User: The target is ADP-ribose glycohydrolase OARD1.

Target sequence: MSTSIQLVLVFAVFQIRYAKGDLFSCPSTDSLAHCISEDCRMGAGIAVLFKKKFGGVEELLDQQKKSGEVAVLKRGDRYIYYLITKKKVSHKPTYENMRKSLEAMKTHCLNNGVTDISMPRIGCGLDRLEWSKVSAILGEVFEDTDIKITVYTL

Starting minibinder: EEIIAQLVPVDMSDGSRARFWLATIRRGDRVRYELTHLTFIDPSGRVSRRSRTAVAVVPADADESDVVLRLARRLLQ

Structure prediction before any mutation:
Amino acid sequence: MSTSIQLVLVFAVFQIRYAKGDLFSCPSTDSLAHCISEDCRMGAGIAVLFKKKFGGVEELLDQQKKSGEVAVLKRGDRYIYYLITKKKVSHKPTYENMRKSLEAMKTHCLNNGVTDISMPRIGCGLDRLEWSKVSAILGEVFEDTDIKITVYTL
Amino acid sequence: EEIIAQLVPVDMSDGSRARFWLATIRRGDRVRYELTHLTFIDPSGRVSRRSRTAVAVVPADADESDVVLRLARRLLQ
Repeated sequence: MSTSIQLVLVFAVFQIRYAKGDLFSCPSTDSLAHCISEDCRMGAGIAVLFKKKFGGVEELLDQQKKSGEVAVLKRGDRYIYYLITKKKVSHKPTYENMRKSLEAMKTHCLNNGVTDISMPRIGCGLDRLEWSKVSAILGEVFEDTDIKITVYTL
Repeated sequence: EEIIAQLVPVDMSDGSRARFWLATIRRGDRVRYELTHLTFIDPSGRVSRRSRTAVAVVPADADESDVVLRLARRLLQ
């Protein structure tokens, strides 16, 4: 590689924007996403707030989604995405299952006209995935879309 | 402070390709660019993974493309 080589930069339309604050203060028209286990136990972390705000545990269980898939609730004009990244609440998710769940979410978004998604730093914190790797996966999965993702941090 | 991240694919005149992850951090009148080299594909199609990051802190009115291009050239050396 020499300085005489010409480079063509192609900035992807897809961007991740970061906002400080309460995830649930996002525009009411944004769809939401977070990670849960196959048993749909929402006993810790931000999942407790999703359960309190949106309910639907039986509806989610009836969907019978496995690791690498996504369960979905429709609430008014928005979708609430439950990325299934591990079998049990005590397990650690894998980057492969995160990618698969995100691919499933992308497909649902495209089929249903979703253009804006708000989420926490999914898979990080209690699940201990590295955000640098998860955000790169988000970029790779959504690169060919014009979907706007906003990540909320406290 | 505003933080945006996005994928930056790069095609080169010799047929090689690279993918970078760009974080843009705006704080007042300064912008910090962090460019991380993710993959390199040589002209024969061989893929290698990278992990190096280059950083620039510049005035907010600096040309984003010029800064990112400079960082990309450094990472490709």

Every structure and effect described here comes from computational prediction rather than measurement.

Is the binder variant L7A/L76R predicted to bind more strongly than the starting design, which has no reliable pose to show what either leucine touches?

Expert: No, more weakly. It also lacks a reliable pose, so contacts cannot explain the drop.

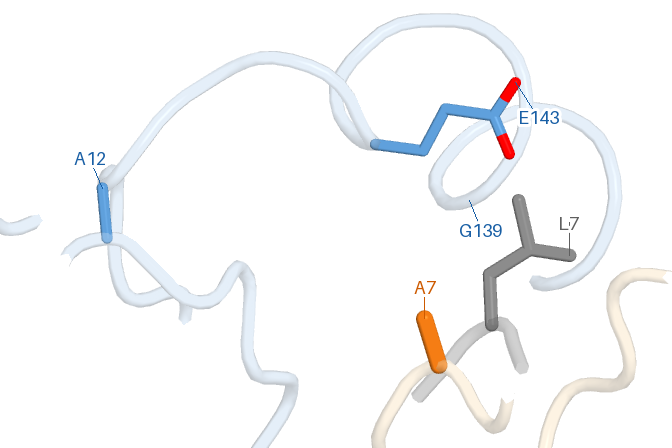
Binder change L7A, with the old side chain gray, the new one orange and target A12, G139 and E143 blue. These views use one predicted model apiece and draw its polar contacts as dashes; the text follows the consensus of the predictions, so the two can differ.

User: Is predicted binding preserved, improved or reduced following L7I/D11Y, both in the unplaced binder's first strand?

Expert: Improved, and this becomes the parent sequence. A pose emerges, with binder I7 against target E143, while binder Y11 makes a backbone hydrogen bond to target V8 and packs on target V10. Both new residues favor strands and may help the chains pair, though their effects cannot be separated.

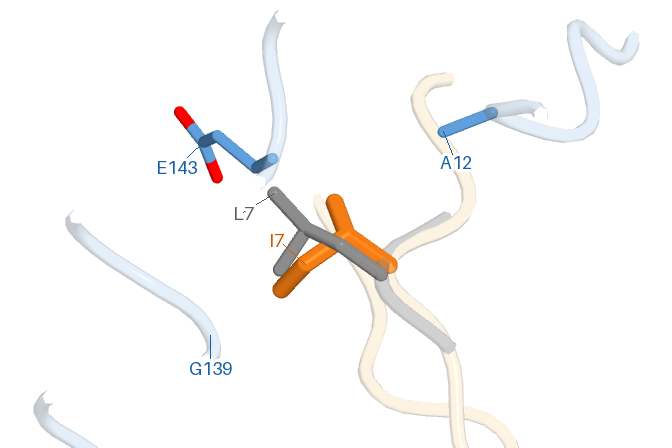
L7I with target A12, G139 and E143.

User: Binder V10 rests on target L7 and L9. Suppose V10M were introduced. What would happen?

Expert: Predicted binding would weaken sharply. The model no longer places the binder with confidence, which suggests that this strand position suits compact, branched valine better than long, flexible methionine.

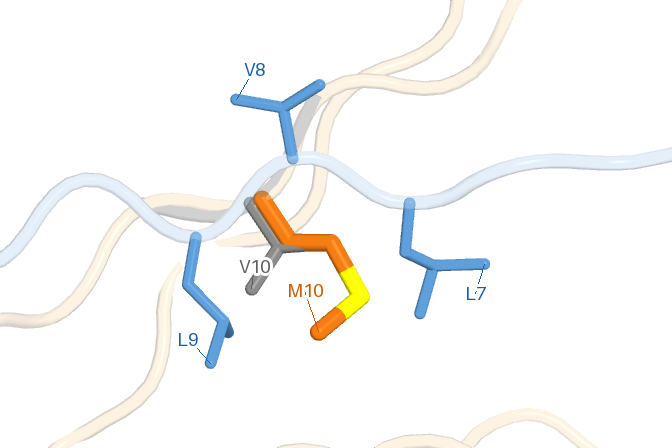
V10M, laid onto the parent's pose, with target L7, V8 and L9.

User: Binder S65, in the helix, grazes target L9 and F11. Is S65M an improvement?

Expert: No, it is predicted to be on par, so the parent stays. Methionine packs on both residues, and binder D14 reaches target I5, but the added contact brings no evident gain.

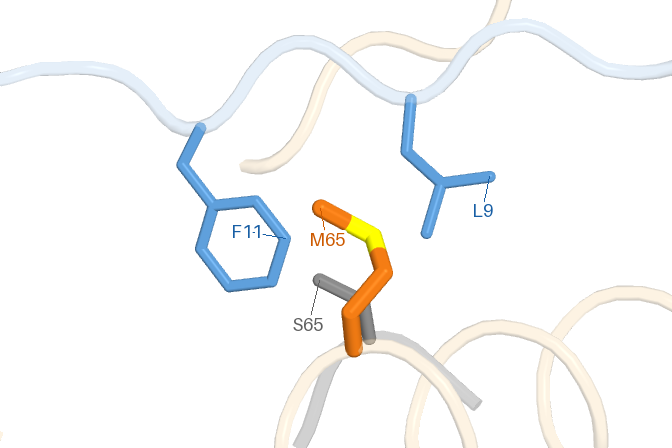
S65M with target L9 and F11.

User: Binder A23 has no steady target contact, and L69 packs on target L7 and L9. Is A23Q/L69R a stronger binder?

Expert: Yes, it is predicted to be stronger, and both changes carry forward. Q23 brushes target Y18 and S135, while R69 keeps the contact with target L9, probably through its hydrocarbon stem. These modest shifts do not reveal which change helps.

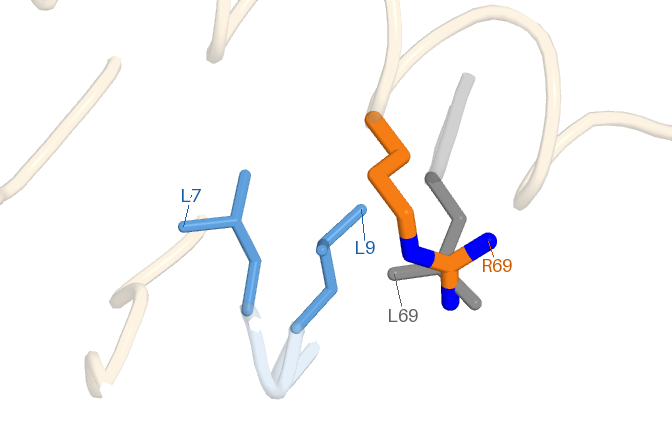
L69R with target L7 and L9.

User: Binder W21, in the second strand, lies against target I16, S135, A136 and G139. Is binding preserved, improved or reduced following W21F?

Expert: Greatly improved in the prediction, making this the new parent. F21 keeps all but G139, and binder I4 loses its packing on target Q15. The smaller ring probably fits better between the target's strand and helix.

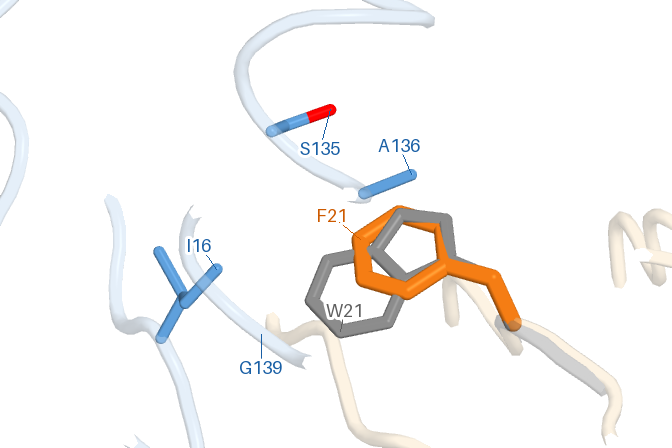
W21F with target I16, S135, A136 and G139.

User: Binder P9 packs on target V10 and shares a backbone hydrogen bond with it. What would P9F do?

Expert: It would probably weaken binding. F9 keeps the bond but packs on target E143 instead, where a large nonpolar ring may be a poor neighbor. Gains elsewhere, including a salt bridge from binder E2 to target R17, do not compensate.

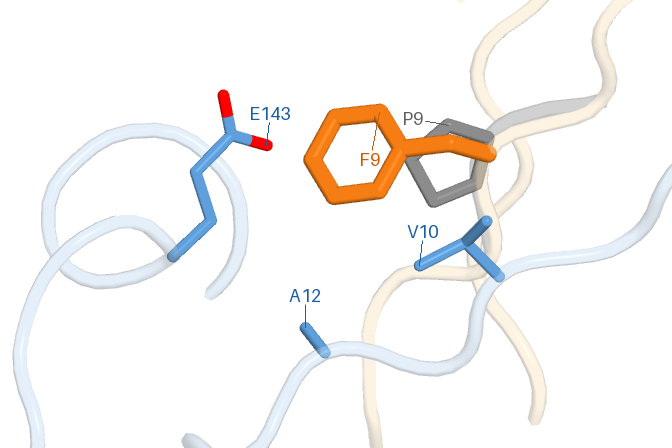
P9F with target V10, A12 and E143.

User: Binder R49 sits near the like-charged target R99. Binder R73 hydrogen-bonds to the backbone of target I5 and packs on target L7. Is R49Y/R73I an improvement?

Expert: No, it is a predicted step backward. Y49 has no steady contact, I73 keeps only the packing, and binder D14 and L76 lose contacts. Losing the hydrogen bond may outweigh any relief from repulsion.

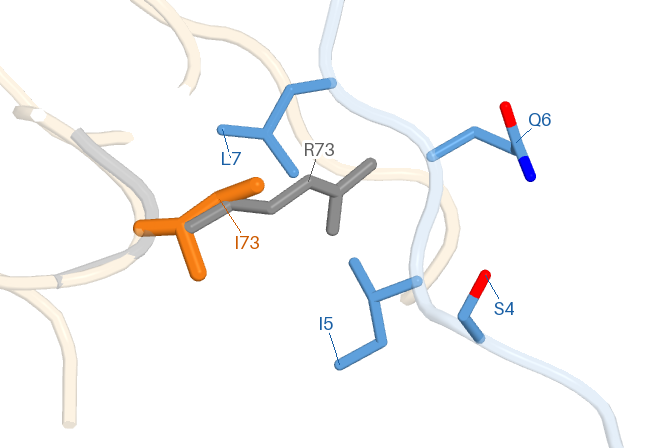
R73I with target S4, I5, Q6 and L7.

User: Binder Q6 hydrogen-bonds to the backbone of target A12 and packs on target Q15, while F21 meets target I16, S135 and A136. Is Q6R/F21W a stronger binder?

Expert: No, it is predicted to be much weaker. R6 touches target F11 and Q15 without the hydrogen bond, and W21 trades A136 for G139. Restoring tryptophan reverses a large gain, so it likely accounts for much of the loss.

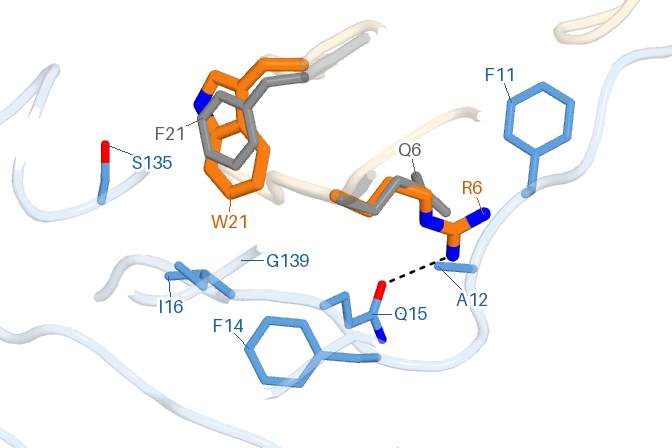
Q6R/F21W with target F11, A12, F14, Q15, I16, S135 and G139.

User: Binder I7 pairs with the backbone of target A12 and packs on target G139, E140 and E143. Binder A72 skims target L7. How does binding fare following I7A/A72D?

Expert: It is heavily reduced in the prediction, and no dependable pose remains. Alanine probably leaves a gap against the target helix, while aspartate brings charge near a leucine. Either could be responsible.

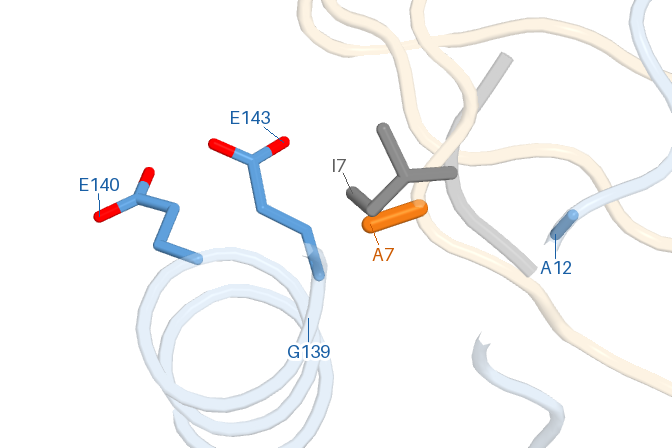
I7A with target A12, G139, E140 and E143.

User: Binder M12 packs on target I5 and L7, and S65 grazes target L9 and F11. Suppose M12P/S65A were introduced?

Expert: Predicted binding would fall steeply. P12 retains only target L7 and binder D14 loses target I5, although binder R69 gains a hydrogen bond. A65 still grazes the same residues, so the likelier cause is proline distorting the pairing strand.

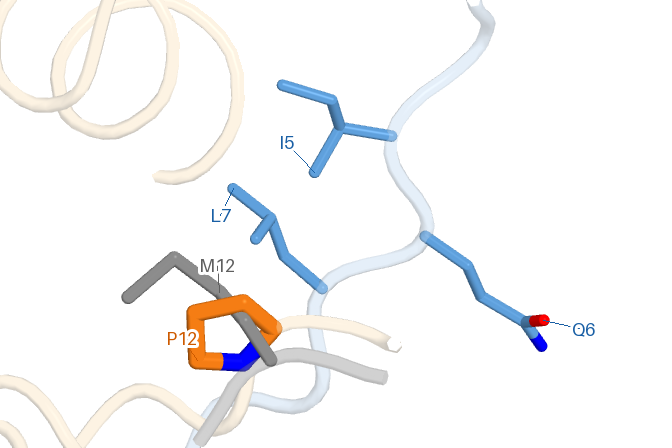
M12P with target I5, Q6 and L7.

User: Binder P9 bonds to and packs on target V10, and binder E64 rests on target F11. Is P9D/E64R an improvement?

Expert: Yes, a predicted improvement, and it becomes the parent. D9 keeps the backbone bond and R64 still meets F11. Binder R19 gains packing on target E140 and binder R49 leaves target R99, while a couple of packing contacts disappear. D9 lies near the like-charged target E143, so the contacts do not clearly explain the gain.

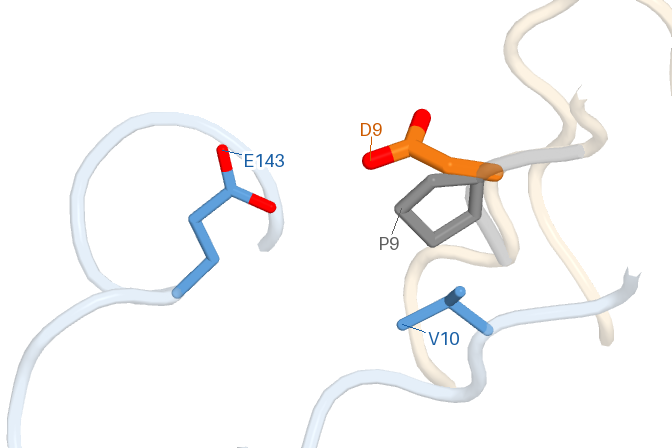
P9D with target V10 and E143.

User: Binder D9 pairs with target V10 near E143, and Q23 lightly touches target Y18. Is D9E/Q23A a stronger binder?

Expert: No, it is predicted to be weaker. E9 keeps both the bond and the charged neighbor, while A23 has no steady contact. The longer acid may feel more repulsion, or the glutamine may be missed.

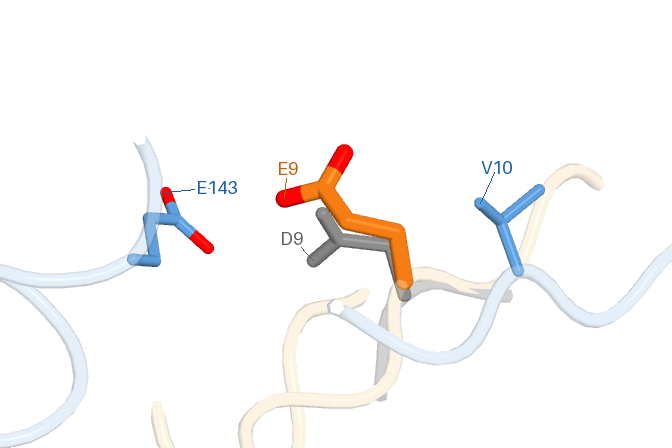
D9E with target V10 and E143.

User: Binder I4 skims target Q15 through Y18, and M12 packs on target I5 and L7. Is binding preserved, improved or reduced following I4V/M12A?

Expert: Preserved, by prediction, and the parent stays. V4 settles on target Q15 and R17, A12 only brushes target I5 through L7, and binder Q6 gains a hydrogen bond to Q15. Methionine's bulk appears dispensable here.

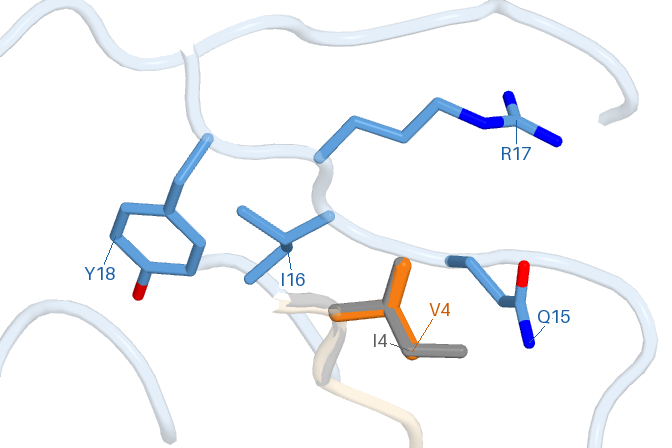
I4V with target Q15, I16, R17 and Y18.

User: Binder R50 sits in a loop with no steady target contact. What would R50S do?

Expert: Probably little at all, so it is not kept. Serine makes no steady contact either, as expected away from the interface.

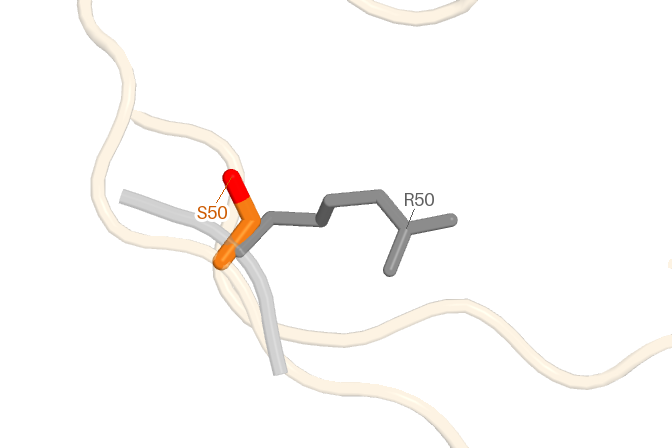
R50S, with no target residue close enough to draw.

User: Is I4V alone an improvement, given binder I4's light contact with target Q15 through Y18?

Expert: No, predicted binding is on par, and the parent stays. The same valine packing and binder Q6 hydrogen bond appear. Either branched residue seems to serve, and the comparison suggests M12A is roughly neutral too.

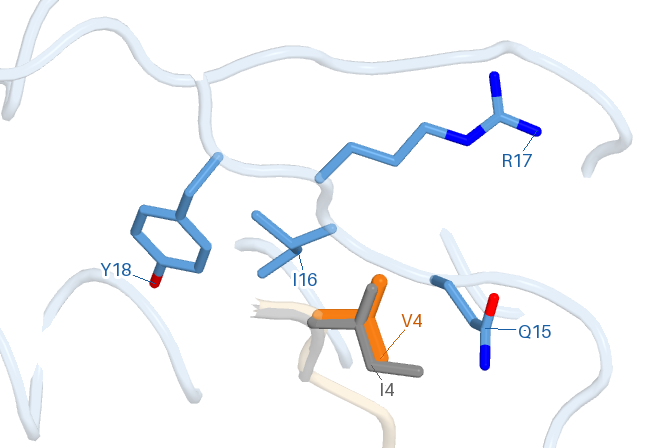
I4V with target Q15, I16, R17 and Y18.

User: Binder R19 forms salt bridges with target E140 and E143, and R73 bonds to the backbone of target I5 and packs on target L7. Is R19F/R73D a stronger binder?

Expert: No, it is predicted to be far weaker. F19 has no steady contact, D73 hardly reaches L7, and binder V10 loses target L9. The missing salt bridges and hydrogen bond plausibly both contribute.

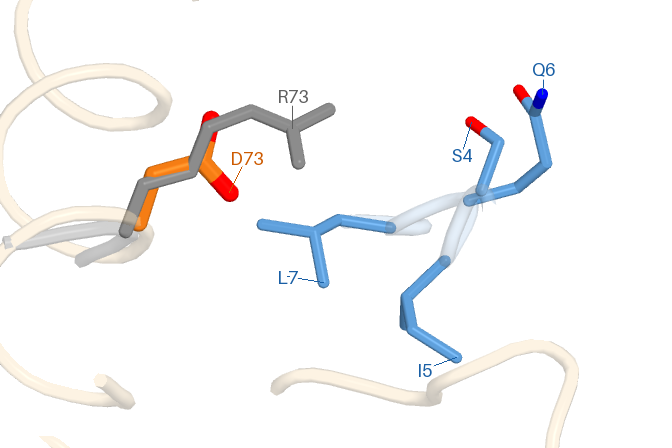
R73D with target S4, I5, Q6 and L7.

User: Which design comes out best, and what does this target want?

Expert: The best carries L7I/P9D/D11Y/W21F/A23Q/E64R/L69R, with a confident pose and far better predicted binding than the start.

Its sequence is: EEIIAQIVDVYMSDGSRARFFLQTIRRGDRVRYELTHLTFIDPSGRVSRRSRTAVAVVPADADRSDVVRRLARRLLQ

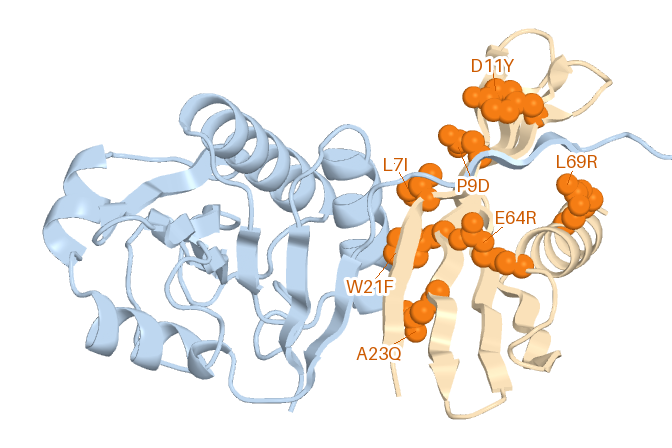
The final complex, with the target pale blue, the binder pale orange and side chains that differ from the start as orange spheres.

The predictions favor a binder strand, spanning positions 3 to 13, that pairs through its backbone with the target between Q6 and Y18. On the binder, they favor branched hydrophobic residues at 7, against target G139 and E140, and at 10, against target L7 and L9. Binder Y11 covers target V10, and binder Q6 supplies a hydrogen bond.

The clearest single gain is phenylalanine at binder 21, facing target I16, S135 and A136. Arginine appears to suit binder 19, opposite target E140 and E143, and 73, beside the backbone of target I5. Binder R64, V68 and R69 cover the hydrophobic target L7, L9 and F11.

In the binder, the predictions disfavor methionine at 10, tryptophan at 21 and phenylalanine at 9. Alanine at 7, proline at 12, aspartate at 72 and replacing R19 or R73 also look risky, though each is tested only alongside another change. Positions 4, 50 and 65 tolerate the substitutions tried, and extra contact alone does not ensure stronger predicted binding.